Biochemist: The target is 2-hydroxy-3-oxopropionate reductase from Gammaproteobacteria.

Target sequence: MSQKYSVAVIGLGAMGMGAAKSCIAAGLDTYGVDLNPNYLETLKAAGAKKVGTSAVDFAAELDAVLLLVVNANQVNAVLFGENGLAQHLKQGTVVMVSSTISAQDAKNISQKLTDLGLVMLDAPVSGGAAKAAQGEMTVMASGSSEAFEKLKTGIRCGCRQSV

Starting minibinder: SKKMLEIKFRKVKGITEEEKDRRIDKFLDKNEDKIKRVLPRFPREFLKVFLKVTEEIARERYGGDVVVEEVKIVEDDDN

The predicted pose of the binder on its target:
């Protein structure tokens, strides 16, 4: 049978609920995660495949995770905390971090995801203040393990024949 | 490959959700092949949601609507 792209939305407040409903409307298999049972019930009624207070039980089914939480501490807790989600995700699963976080926090999170074989979608909205002042916004998106690849290529052309 | 996508959005006034959706579709019609050179495993449906979510985040942060405008492939690697 046809296999749909599976997306979990973590954090079903106003923005997260909208994102999850957009996933459903786009025909994606949609999973919702929040501690609020009313939000879970709302999303399930809207057509979510599964909902819950944690994504761990369905992590192996996911192709992408949208983290719509508030800050870097929450991102780290969800992904890398005790029994954190990231260790349960399939290799190559995409993690979109759309919280307002510093560029340094984004880099640190990207490195941890890269070490686990996961792919981070860059969310520069958290660091795009200069562009916002000009009425423009730029988002950088990569399908590679950016930080991990840079770590692996620390022996780049400048180090070409030192071996 | 160590390529990245630089996706640019522009602030707009008085845009409906229907027009935002149409502009995303036109953007993807034009640029999907370019995007897939860097992100080959992203289905169009997910790319559309990603762009819609990005527009909503921008609205929350900048207090106005944005629309996707263009995409460039840029080199990310240390050269």
């Amino acid at each position: 049978m046809s296999q749909k792209y599976s997306v979990a939305v973590i954090g079903l407040g106003a923005m997260g609920m909208g994102a999850a409903k957009s996933c459903i409307a786009a025909g994606l298999d949609t999973y919702g995660v929040d501690l609020n049972p009313n939000y879970l019930e709302t999303l399930k009624a809207a057509g979510a495949k599964k909902v819950g207070t944690s994504a761990v039980d369905f992590a192996a089914e996911l192709d992408a995770v949208l983290l719509l939480v508030v800050n870097a501490n929450q991102v780290n807790a969800v992904l890398f905390g005790e029994n954190g989600l990231a260790q349960h995700l399939k290799q190559g699963t995409v993690v979109m971090v759309s919280s307002t976080i510093s560029a340094q926090d984004a880099k640190n999170i990207s490195q941890k995801l890269t070490d686990l074989g996961l792919v981070m979608l860059d969310a520069p909205v958290s660091g795009g203040a200069a562009k916002a002042a000009q009425g423009e916004m730029t988002v950088m998106a990569s399908g590679s393990s950016e930080a991990f690849e840079k770590l692996k290529t620390g022996i780049r052309c400048g180090c070409r024949q030192s071996v | 490959s160590k390529k990245m996508l630089e996706i640019k959005f522009r602030k707009v006034k008085g845009i409906t959700e229907e027009e935002k959706d149409r502009r995303i579709d036109k953007f993807l019609d034009k640029n999907e092949d370019k995007i897939k050179r860097v992100l080959p495993r992203f289905p169009r449906e997910f790319l559309k949601v990603f762009l819609k979510v990005t527009e909503e985040i921008a609205r929350e942060r900048y207090g106005g609507d944005v629309v996707v405008e263009e995409v460039k492939i840029v080199e990310d690697d240390d050269n």

Every structure and binding effect discussed here is computed, not measured.

The first mutant combines M4H, P43W and R61M. In the starting binder, M4 rests on target M140, loop residue P43 on target Y5, and R61 on target V125. What happens?

Structural biologist: It is much less likely to bind, by the model. H4 adds target S142, but W43 finds no stable partner and M61 only grazes V125. The binder shifts, and its F42 leaves target V94 and L121. The blame can't be assigned to one replacement.

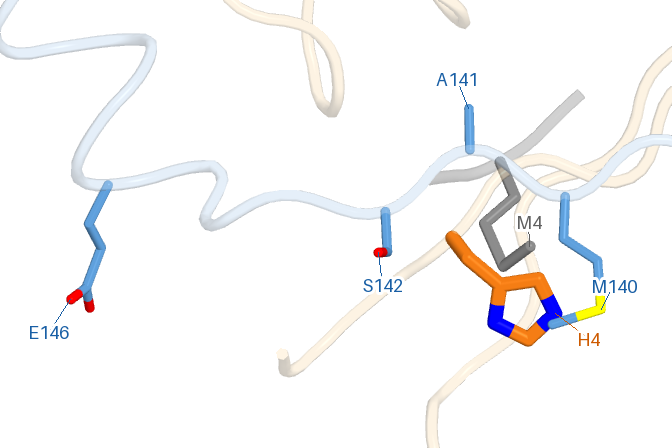
M4H near target M140, A141 and S142, with the old side chain gray, the new one orange and target residues blue. Here and below, any dashes link polar atoms that lie close in one sampled model; a bond that most other predictions lack is treated as absent in the text.

Biochemist: Back to the start, with I7L, F9I and P43F. Binder I7 and F9, in the first strand, make backbone hydrogen bonds to target V139 and M137, and P43 meets target Y5.

Structural biologist: Predicted binding becomes far less likely. The binder moves, and both hydrogen bonds disappear, although F43 reaches target Y5 and L28. Side-chain contact probably can't make up for broken strand pairing.

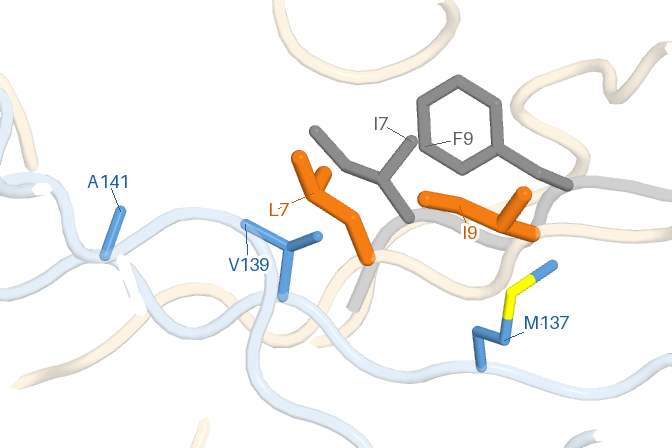
F9I and I7L beside target M137, V139 and A141.

Biochemist: What about S1E with K8E? Binder S1 has no lasting contact, and K8 just brushes target M137 and T138.

Structural biologist: This mutant is less likely to bind, by the model. The glutamates sit much as their predecessors do, so the contacts don't explain it.

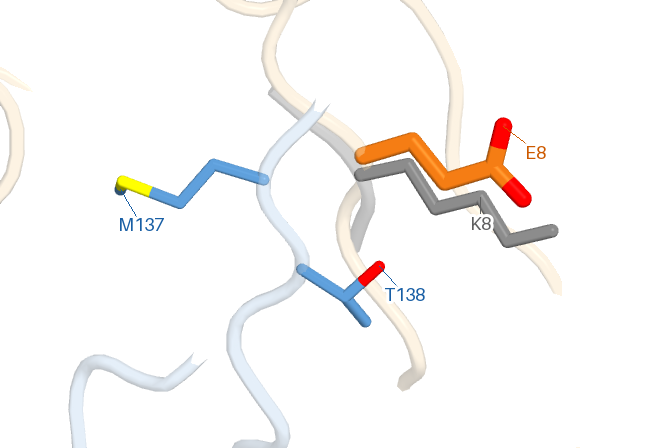
K8E beside target M137 and T138.

Biochemist: Take I7L, L39I and E45H. Binder I7 pairs with target V139, L39 lies against target S142, and E45, on the second helix, against target A26 and L28.

Structural biologist: The model rates it less likely to bind. I39 moves to target L121 and A141, and H45 keeps only A26. L7 again lacks the backbone bond, and binder F9 switches its own from target M137 to G135. Both mutants containing I7L disturb the pairing, perhaps because beta-branched isoleucine suits a strand better, but neither isolates it.

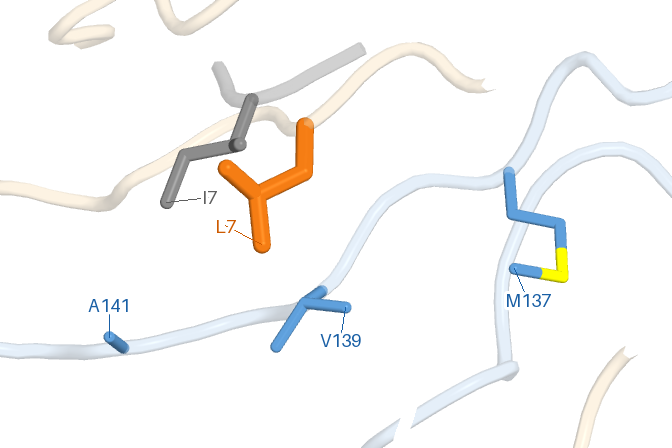
I7L alongside target M137, V139 and A141.

Biochemist: And K3R with R41K? Binder K3 skims target S142, while R41 skims target Y5 and G92.

Structural biologist: The predicted chance of binding is about the same, so the starting design remains the current lead. Both replacements keep their positive charge and stay at the fringe, which probably explains the tolerance.

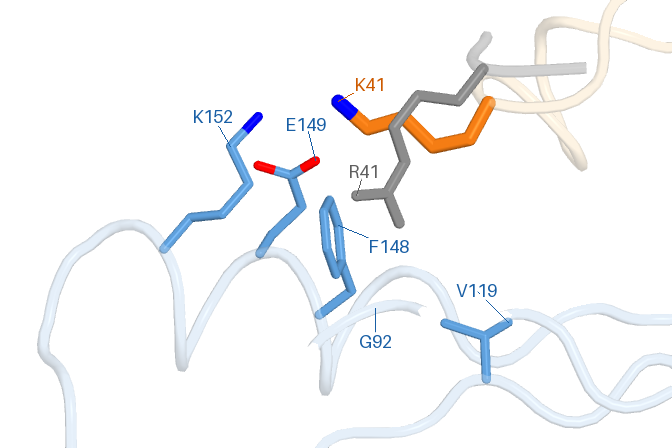
R41K with target G92, V119, F148 and K152.

Biochemist: E56M changes a glutamate on the binder's second helix that hardly reaches target M15.

Structural biologist: That mutant is more likely to bind, by the model, and becomes the current lead. M56 lies across target M15, G18 and A19, although binder V53 lets go of A19 and binder Y62 of target A132. Glycine and alanine leave a shallow, nonpolar surface on that target helix, which a flexible methionine plausibly covers better than a charged carboxylate.

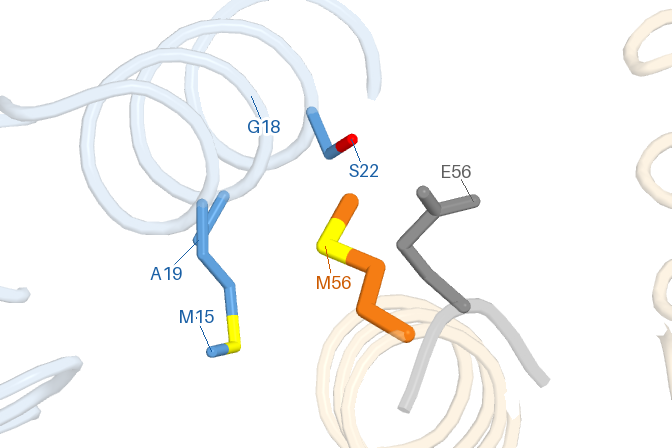
E56M against target M15, G18, A19 and S22.

Biochemist: On that background, what does K3F do? Binder K3 has only its glancing contact with target S142.

Structural biologist: Binding is about as likely as before in the prediction, and the replacement isn't kept. F3 finds target F148, but the binder repositions and its F46 loses target L121. The gain and loss may cancel.

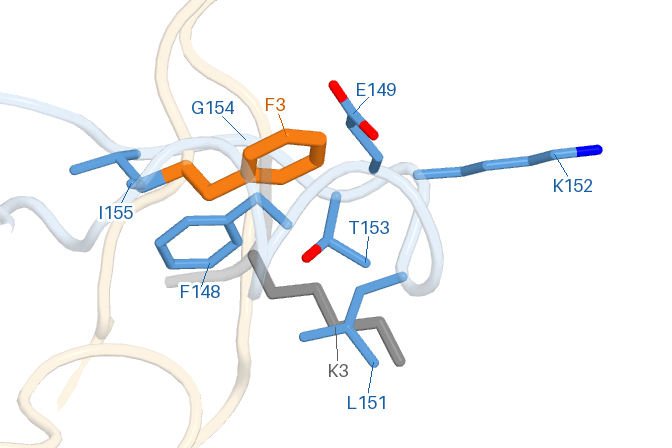
K3F near target F148, L151 and K152.

Biochemist: How about P43Y alone, replacing the binder proline that sits against target Y5?

Structural biologist: By the model, it is much less likely to bind. Y43 still meets Y5 and adds target L28, while binder E45 loses target A26. Contact is hardly lacking, so I suspect the loop needs proline's constrained backbone just ahead of the second helix.

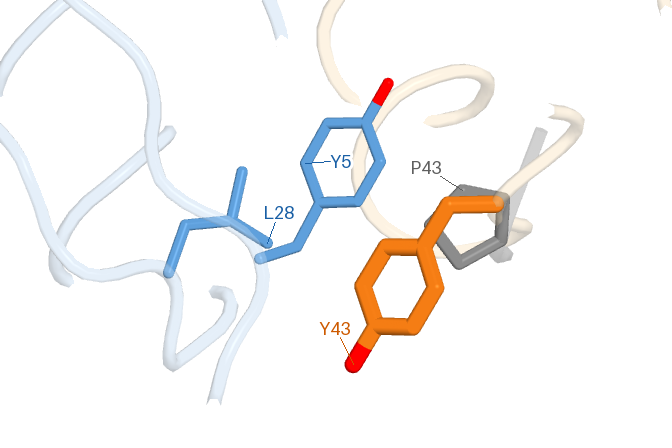
P43Y beside target Y5 and L28.

Biochemist: Now T54L, A58I and Y62V, all on the binder's second helix. T54 lightly touches target A123, M137 and V139, while A58 and Y62 both contact M137.

Structural biologist: The model finds this more likely to bind, and all three go into the current lead. L54 settles on V139, I58 spans target V125 and M137, and V62 retains M137. Binder R61 also regains V125. Larger aliphatic groups at 54 and 58 probably fill this hydrophobic patch better, though the credit belongs to the set.

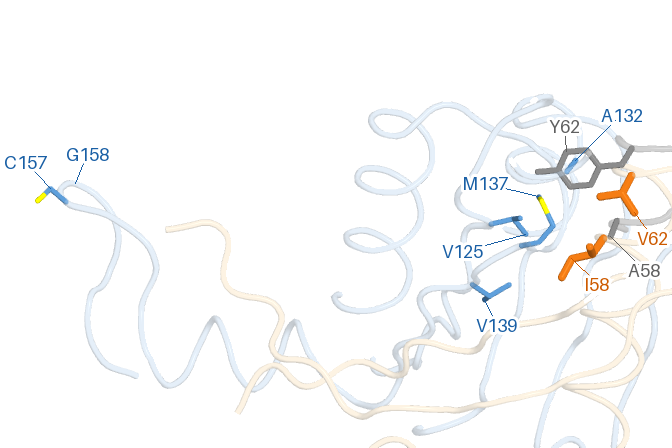
Y62V and A58I around target V125, A132, M137 and V139.

Biochemist: Next come R10P and F46V. Binder R10 grazes target G135, and F46 nestles among target Y5, V7, A64, L66 and L121.

Structural biologist: This pair is far less likely to bind, by the model. P10 still grazes G135, but V46 reaches only Y5 and target L28. Valine seems too short for the pocket. Proline also removes a backbone NH from the binder's strand, so either could contribute.

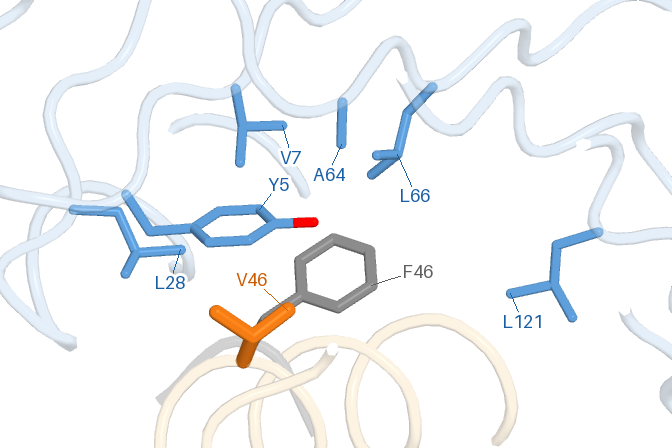
F46V among target Y5, V7, L28, A64, L66 and L121.

Biochemist: P43S puts a small polar residue where the binder's proline meets target Y5.

Structural biologist: Binding is much less likely in the model. S43 keeps Y5, yet binder L39, F50 and K52 lose target S142, A141 and S22, respectively. Small serine and large tyrosine each do badly alone, which suggests that proline's hold on the loop matters more than size.

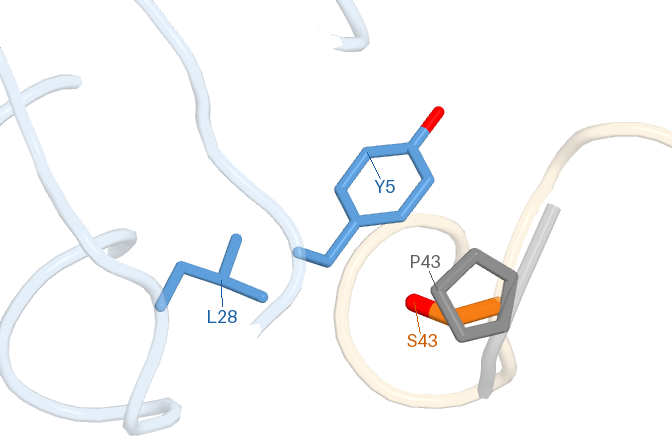
P43S next to target Y5 and L28.

Biochemist: Consider S1Y and L5Y. Binder S1 has no regular partner, and L5 makes a backbone hydrogen bond to target A141.

Structural biologist: The prediction makes this mutant far less likely to bind. Y1 gains target K107, S110, M140 and S142, plus a hydrogen bond to D122. But the strand slips out of register: binder K2 now pairs with A141, and binder Y5 takes target V139 from I7. The new contacts apparently don't compensate for the slip.

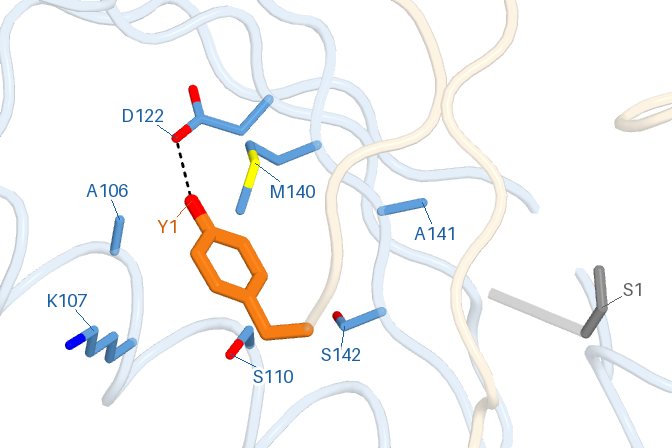
S1Y near target K107, S110, D122, M140 and S142, with the old binder overlaid on the new pose.

Biochemist: What of L5R, E6V and P43W? Binder L5 pairs with target A141, E6 lies over target T138 and M140, and P43 meets target Y5.

Structural biologist: It is much less likely to bind, by the model, which can't place the binder reliably. There are no new contacts to interpret, though losing P43 fits the earlier pattern.

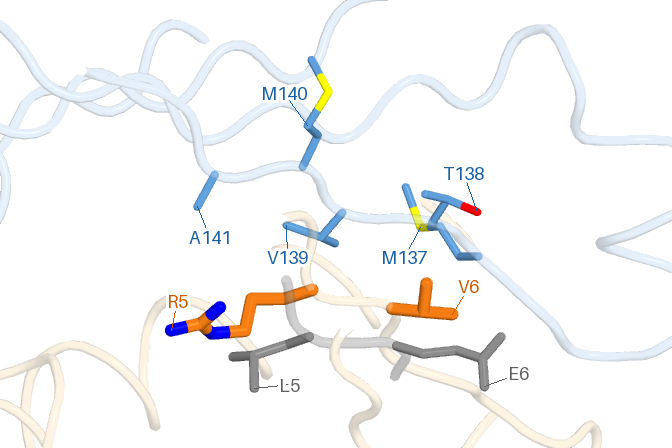
L5R and E6V with the target stretch from M137 to A141.

Biochemist: Take E45D, F46Y and L54Q. Binder E45 touches target A26 and L28, F46 occupies the pocket lined by target L66 and L121, and L54 covers target V139.

Structural biologist: Here the modelled likelihood of binding falls sharply. D45 and Q54 make only faint contact, and Y46 keeps target Y5, V7 and A64 but loses both leucines. Polar groups probably suit these greasy sites poorly, although the effects can't be separated.

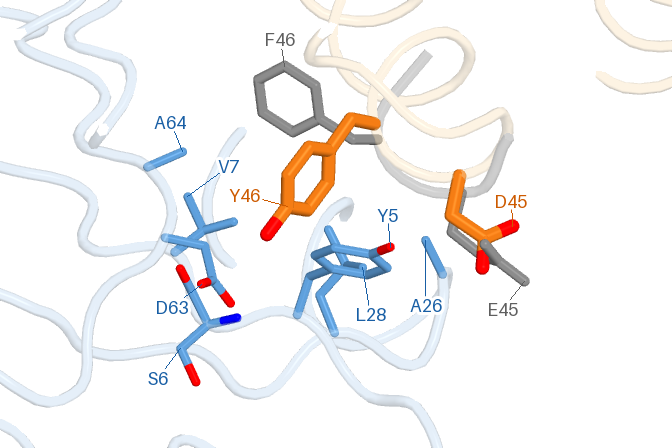
F46Y and E45D near target Y5, V7, A26, L28 and A64.

Biochemist: And F42L with V66F? Binder F42 leans on target V94 and L121, while V66, in the second strand, has no consistent target contact.

Structural biologist: This mutant is more likely to bind, by the model, and takes over as the current lead. L42 keeps V94, and F66 reaches target A132, G135, E136 and M137. Binder P40 and E60 also pick up target F148 and M15, respectively. The new ring plausibly extends the interface, but neither replacement appears alone.

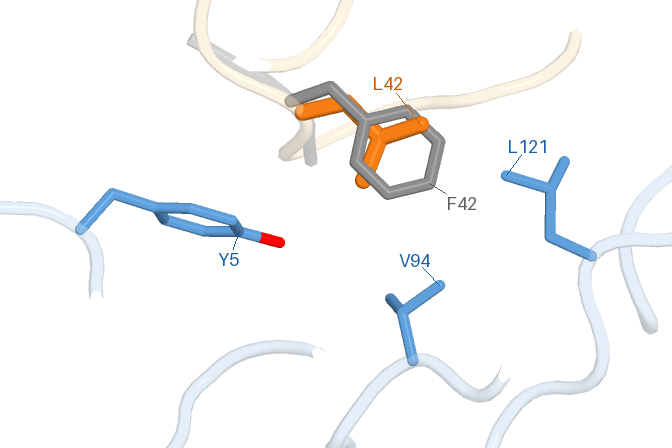
F42L with target Y5, V94 and L121.

Biochemist: L54M swaps the binder leucine resting on target V139.

Structural biologist: The model sees essentially no change in the likelihood of binding, so leucine stays. M54 holds V139 and adds target A123. Either hydrophobic side chain seems sufficient.

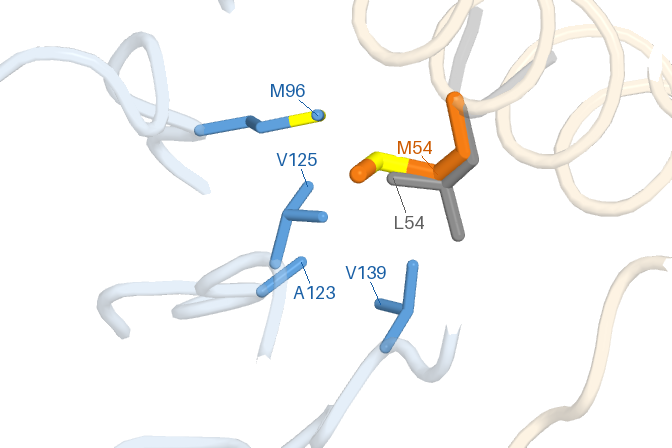
L54M among target M96, A123, V125 and V139.

Biochemist: What about E6M, V38Y and M56I? Binder E6 contacts target T138 and M140, V38 is marginally near target A141 and F148, and M56 covers target M15, G18 and A19.

Structural biologist: The mutant is less likely to bind, by the model. M6 keeps the same partners, Y38 has none that last, and I56 holds only M15. Binder L39 and P40 also lose target S142 and F148. Isoleucine may lack methionine's reach, or the tyrosine may disturb the neighboring loop.

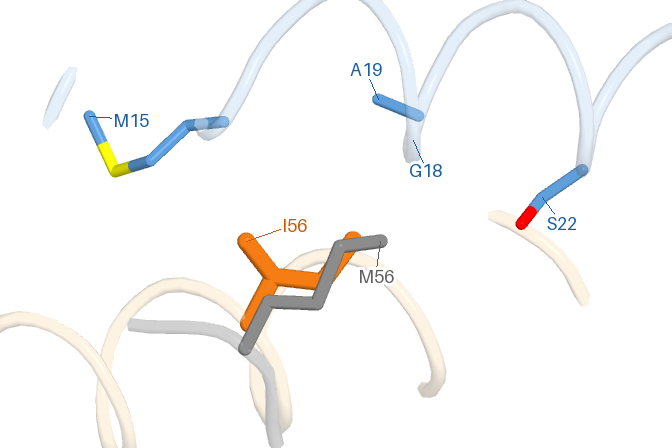
M56I beside target M15, G18, A19 and S22.

Biochemist: Which design comes out best overall?

Structural biologist: The one carrying F42L, T54L, E56M, A58I, Y62V and V66F. By the model, it is far more likely to bind than the start, and its interface is confidently predicted.

Final sequence: SKKMLEIKFRKVKGITEEEKDRRIDKFLDKNEDKIKRVLPRLPREFLKVFLKVLEMIIRERVGGDFVVEEVKIVEDDDN

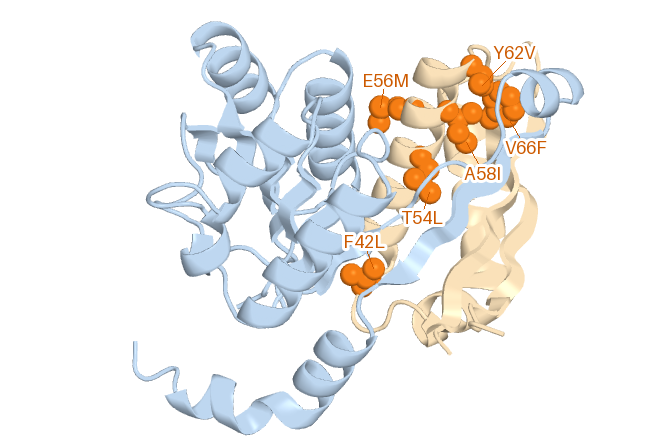
The whole final complex, with the target pale blue, the binder pale orange and side chains that differ from the start as orange spheres.

Biochemist: So what does this target want from a binder?

Structural biologist: The predictions favor a strand held in register, with binder L5, I7, F9 and K11 making backbone bonds to target A141, V139, M137 and G135. Beside it, they favor a largely hydrophobic helix face: phenylalanine at 46 in the pocket around target L66 and L121, F50 against target M96, leucine or methionine at 54 on target V139, and methionine at 56 across target M15, G18 and A19. Binder I58, V62 and F66 surround target M137, though each arrives in combination with other replacements.

The predictions also favor keeping proline at binder position 43. They argue against changes that disrupt the strand pairing and, with less certainty, against a small residue at 46 or added polarity at 46 and 54. Extra contacts at the edges seem to be worth little when the central ones loosen.